Q: What surface of the target does this nanobody cover?

A: A mostly helical face of a heavy metal translocating P-type ATPase from Gloeothece, where hydrophobic side chains lie among charged and polar ones. All structures and binding outcomes here are computed, not measured.

Q: The target sequence, possibly a single domain, is: MEYDVVHQVPGRVRYRIPQLAHDPELVENLQFLLGREEYVTEVRIKPFASSLVVSYQTESLSAEKVQTQLENLFKIADLVFPKEVQKKP

The starting nanobody is: QVKLQESGGGLVQPGESLTLSCAVSVRDFDRMVFGWYRQAPGKQREMVASILNEVINIYLDSVKGRFTVSRDNTKNTVKLQMNSLKPEDTAIYYCNAFNKRRKRKNEYWGQGTQVTVSS

Backbone model:
Amino acid sequence: MEYDVVHQVPGRVRYRIPQLAHDPELVENLQFLLGREEYVTEVRIKPFASSLVVSYQTESLSAEKVQTQLENLFKIADLVFPKEVQKKP
Amino acid sequence: QVKLQESGGGLVQPGESLTLSCAVSVRDFDRMVFGWYRQAPGKQREMVASILNEVINIYLDSVKGRFTVSRDNTKNTVKLQMNSLKPEDTAIYYCNAFNKRRKRKNEYWGQGTQVTVSS
């Protein structure tokens, strides 16, 4: 899925994800996947604005590491819904 | 109803290998997404690897090329092959699973297995 970082400060990042506007299961999957991560403190999705805001703790994970973890969760969320890519080991 | 049971942890020296195994007791194994998480002392738990199916997997950058996640749908087993272990890999490793279609009510965690890489 496509995403861009629109704005970020320590402890908060906003992504633009166009697929959110047309995929309510992606919305639910992102809320689930992000909500179970210990470093995540708030998840706010405005689907029709294609907006995802994540607030997070920086106590033991750097902002860079958190962003990498979030982007990996985006890949999982996308692969669960759109079954368009099969990747050989 | 779903039970995850990790095994294969232990004490090893840097550069050695371990294979972690997660025995999964569930009827719809093929509908599950599995992950390995780890938690070092004093740190927050982090995702190490995730596997959607036998082909699609995702890794923490620091373990890419060293760790391999796999699943065996015949034996209902998920494995994490850990090669070239480093002291920074020392943690409790947890197996995690959730159902693709009922994510909120179907998340499951194992109790963890300790991996210690001596410094």

With each chain numbered sequentially, not by an antibody scheme, how do they meet?

A: The binder's framework makes polar contacts, including salt bridges from R45 to target E38 and from E46 to target K65. Binder M47, L52, I56 and I58 lie along the target helix bearing I76 and L79. In CDR3, F98 rests against target F32, L33 and R36, and that arginine also pairs with binder E107.

Q: Taking the best design so far as the parent each time, does the binder replacement K105F improve or worsen binding?

A: It improves predicted binding. The CDR3 lysine has no lasting contact, whereas phenylalanine lies against target E28, N29 and F32. Binder K100 also leaves target V80 for a salt bridge with E28 and a hydrogen bond to N29. The ring probably anchors the loop on this helix. The mutant becomes the parent.

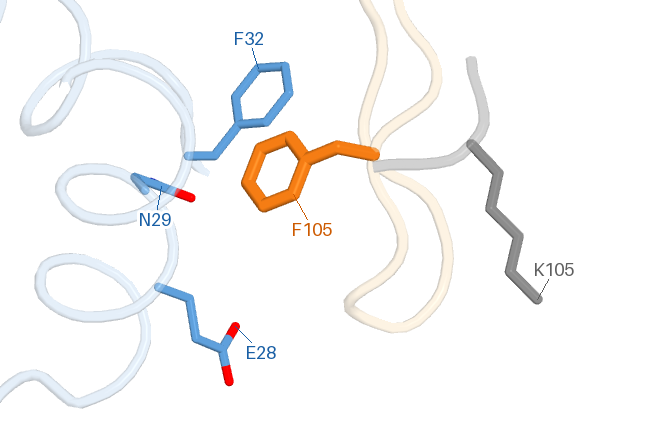
K105F beside target E28, N29 and F32, with the old binder laid onto the new pose, the old side chain gray, the new one orange and target residues blue. Only one of the repeated predictions is pictured each time, with dashes for its possible hydrogen bonds; the text counts only contacts that most of the models share.

Q: Is it true that L52V would leave binding unaffected?

A: Yes, essentially unaffected in the prediction. This CDR2 leucine touches target I76 and L79, and valine keeps both while adding V80. Either aliphatic side chain seems to suit the patch. The parent keeps L52.

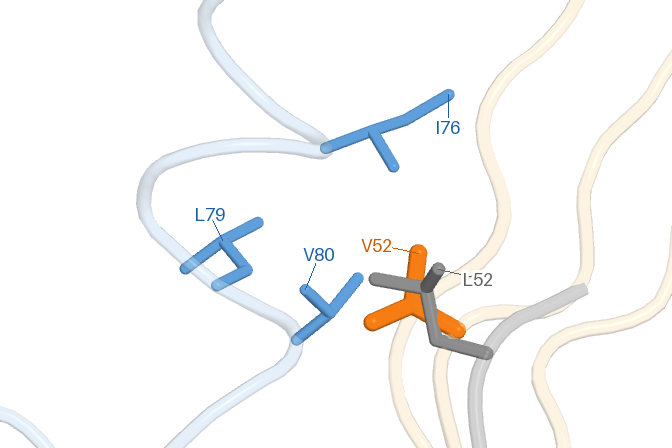
L52V with target I76, L79 and V80.

Q: What's the verdict on F98D?

A: Unfavourable, with far weaker predicted binding. The parent's CDR3 ring sits among target F32, L33, R36 and V80, while the mutant cannot be placed reliably on the target. A short, charged side chain presumably cannot cover that largely nonpolar surface.

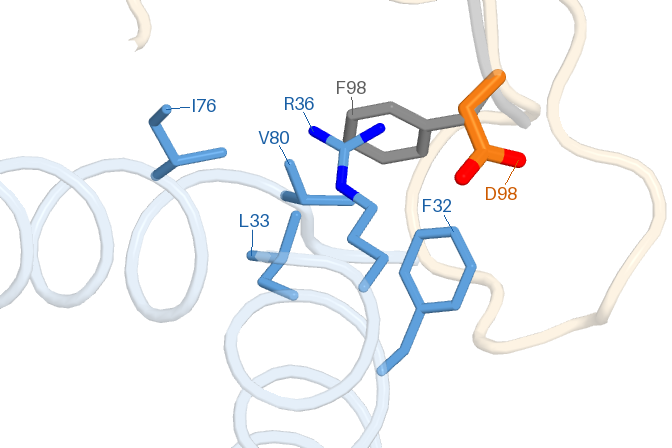
F98D laid onto the parent's pose, with target F32, L33, R36, I76 and V80.

Q: Which direction does binding move with F98K?

A: Sharply downward, as modelled. Of the ring's target partners, lysine retains only L33, and binder Y37 and N96 lose their hydrogen bonds to target R36. Since both charges fare badly, the site probably needs hydrophobic bulk.

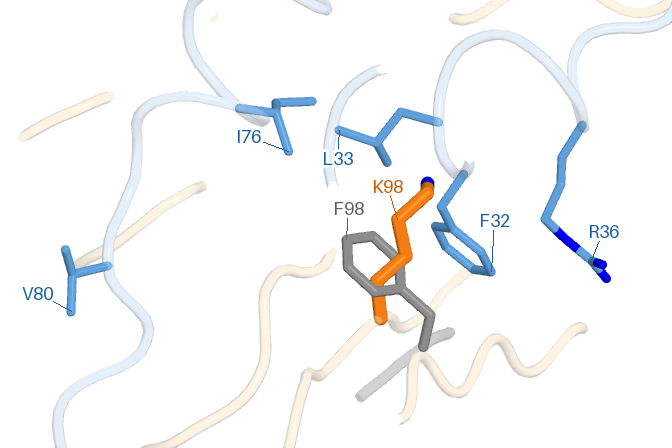
F98K with target F32, L33, R36, I76 and V80.

Q: Would the V33F mutant bind less well than the parent?

A: Yes, it is expected to. This CDR1 valine only grazes target V80. Phenylalanine makes fuller contact, but hydrogen bonds disappear between binder Y37 and target R36, and between the binder's Y59 backbone and target N72. The added bulk may nudge the binder out of position.

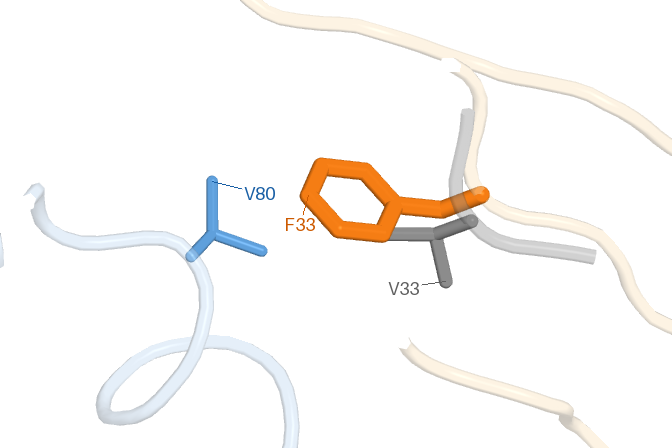
V33F with target V80.

Q: Is binding diminished in the I58V mutant?

A: No, predicted binding is enhanced. At this CDR2 position, valine touches target N72, K75 and I76 just as isoleucine does. Nearby, binder L52 gains contact with target V80, binder L60 with target Q69, and binder D61 with target T68. The smaller side chain may let this stretch settle closer to the helix. I58V joins K105F in the parent.

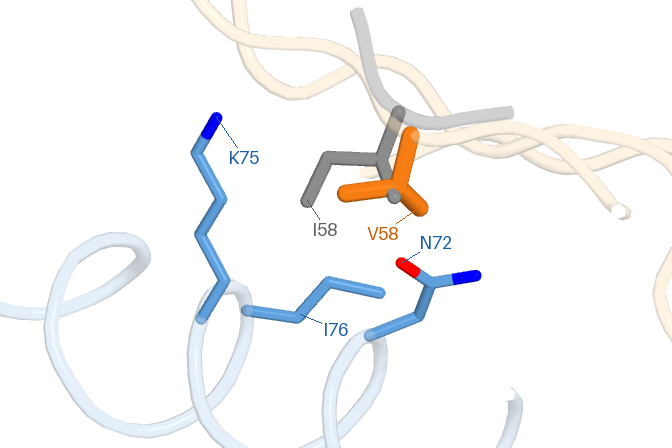
I58V with target N72, K75 and I76.

Q: Can you tell me whether Y59W improves or worsens binding?

A: It greatly worsens computed binding. Both residues at this CDR2 position hold target N72 through a backbone hydrogen bond, but with tryptophan, binder L60 and D61 lose touch with target Q69 and T68. The larger ring may disturb the neighbouring framework, though the contacts hardly explain so large a drop.

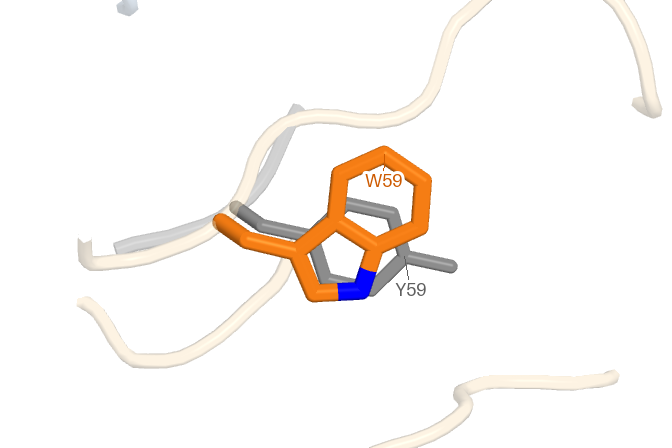
Y59W, with no target residue close enough to draw.

Q: Would V58F leave binding unaffected?

A: No, binding is predicted to drop. Phenylalanine keeps target K75 and I76 but loses N72, and binder I56 comes away from target L79. With valine ahead of both isoleucine and phenylalanine, space here appears limited.

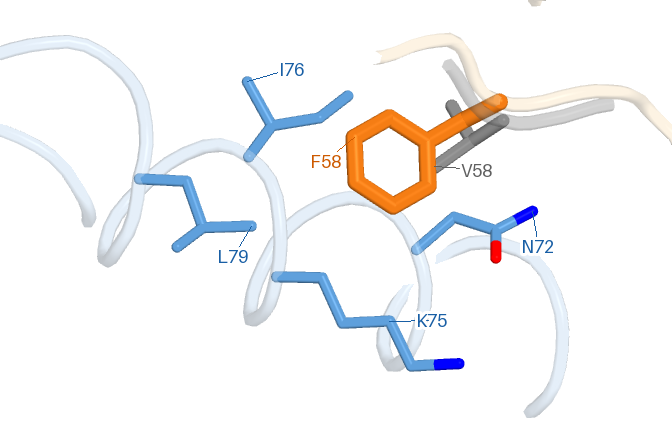
V58F with target N72, K75, I76 and L79.

Q: What's the verdict on F98D in the parent that carries V58?

A: Strongly unfavourable for predicted binding. Here binder F98 reaches target F81 as well as F32, L33, R36 and V80, and aspartate again leaves no trustworthy bound arrangement. The gain in CDR2 evidently cannot make up for losing this ring.

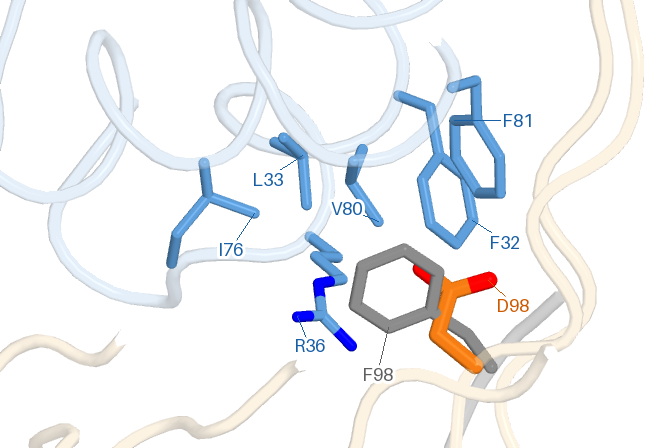
F98D laid onto the parent's pose, with target F32, L33, R36, I76, V80 and F81.

Q: Which way does binding move with F105D?

A: Steeply downward in the prediction. Phenylalanine touches target E28, N29, F32 and F81, while aspartate holds none of them, and binder F98 also loses target F81. Besides removing a broad packing surface, the replacement may bring repulsion from target E28.

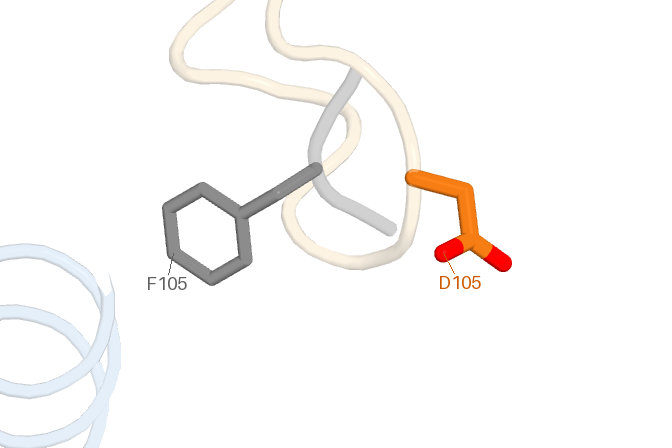
F105D, with the old binder laid onto the new pose and no target residue near enough to draw.

Q: Would the E107D mutant bind less well than the parent?

A: No, it is predicted to bind better. Both acids at this CDR3 position lie against target F32 and R36 and form a salt bridge with the arginine, so the contacts don't explain the gain. Perhaps the shorter chain gives up less freedom on pairing. E107D is carried into the parent.

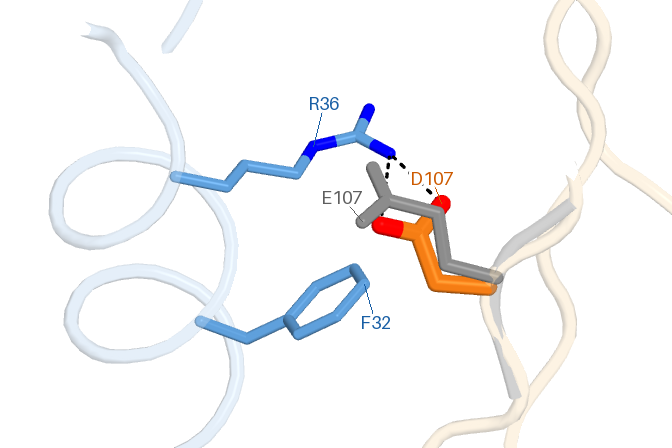
E107D with target F32 and R36.

Q: Is binding diminished in the F105K mutant?

A: Yes, modelled binding is greatly diminished. Restoring lysine removes the packing against target E28, N29 and F32, and binder K100 loses its links to target E28 and N29. Neither lysine nor aspartate substitutes for the ring, which suggests that packing matters more here than charge.

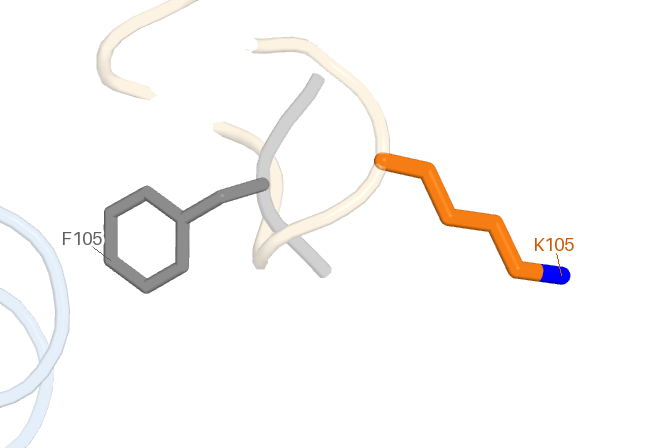
F105K, with the old binder laid onto the new pose and no target residue within drawing range.

Q: Does N99R improve or worsen binding?

A: Neither; the prediction looks neutral. This CDR3 asparagine only brushes target F81, and arginine finds no stable partner, so there seems little to lose or gain. The parent keeps N99.

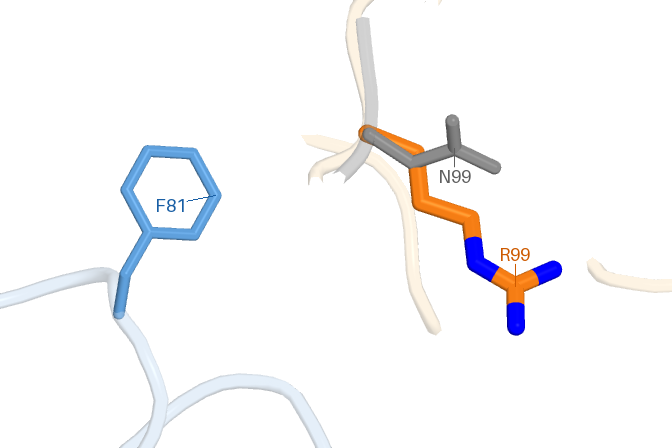
N99R with target F81.

Q: Is it true that F34L would leave binding unaffected?

A: Yes, computed binding is essentially unchanged. Neither residue at this CDR1 position makes lasting contact with the target. Binder L52 loses target I76, apparently at little cost. The parent keeps F34.

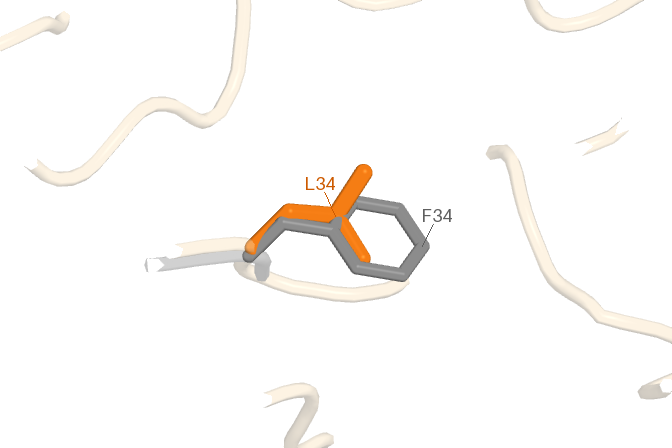
F34L, with no target residue close enough to show.

Q: What's the verdict on V33W?

A: Unfavourable, with weaker predicted binding. In this parent valine already rests on target V80. Tryptophan adds no new partner, and binder Q44 loses contact with target E38. As with phenylalanine, a large ring here may shift how the framework sits.

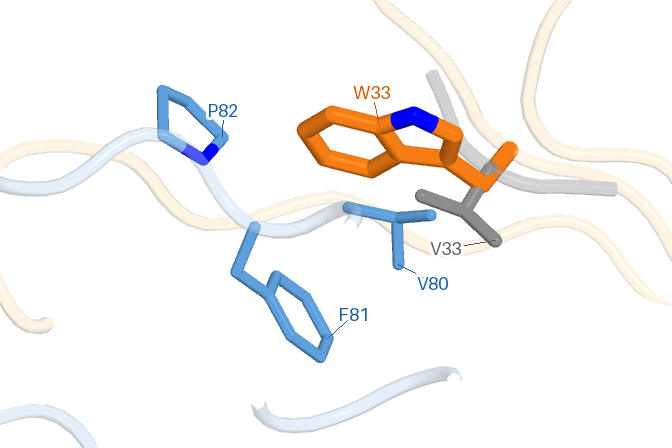
V33W with target V80, F81 and P82.

Q: Which direction does binding move with D107W?

A: Far downward, by prediction. Aspartate touches target F32 and pairs with R36, whereas the tryptophan mutant has no dependable placement. Losing the salt bridge, adding bulk, or both could be responsible.

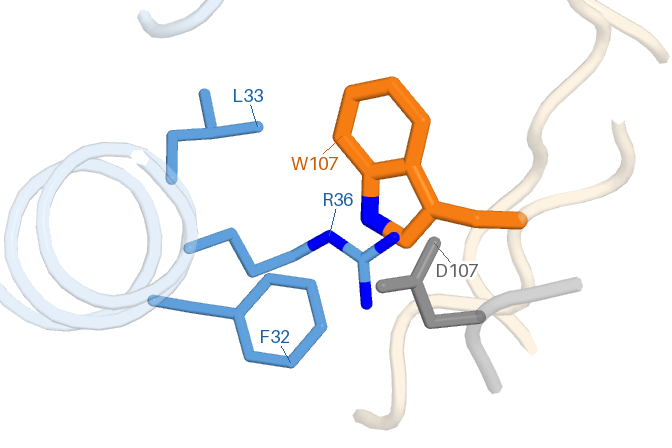
D107W with target F32, L33 and R36.

Q: Which design comes out best overall?

A: The one carrying K105F, I58V and E107D. It is predicted to bind far better than the start, with a confidently modelled interface. Its sequence is: QVKLQESGGGLVQPGESLTLSCAVSVRDFDRMVFGWYRQAPGKQREMVASILNEVINVYLDSVKGRFTVSRDNTKNTVKLQMNSLKPEDTAIYYCNAFNKRRKRFNDYWGQGTQVTVSS

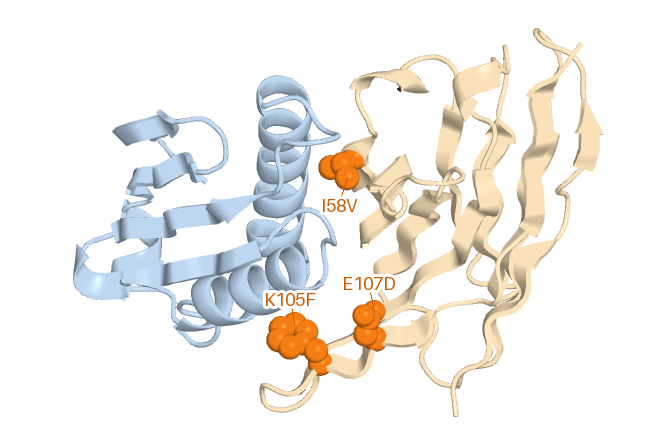
The whole final complex, with the target pale blue, the binder pale orange and the side chains of K105F, I58V and E107D as orange spheres.

Q: What does this target want from a binder?

A: The predictions favour phenylalanine at binder positions 98 and 105, covering the surface around target F32, and an acid at binder 107, preferably aspartate, to pair with target R36. Binder K100 and K103 complement target E28 in the final model.

Along the target's I76 helix, they favour compact hydrophobic side chains on the binder: valine at 33 and 58, and leucine or valine at 52. Binder Y37, Q44, R45 and E46 supply polar contacts, though no mutant tests them. The things to avoid in the binder are charge in place of the rings at 98 and 105, aromatic bulk at 33, 58 or 107, and tryptophan in place of Y59.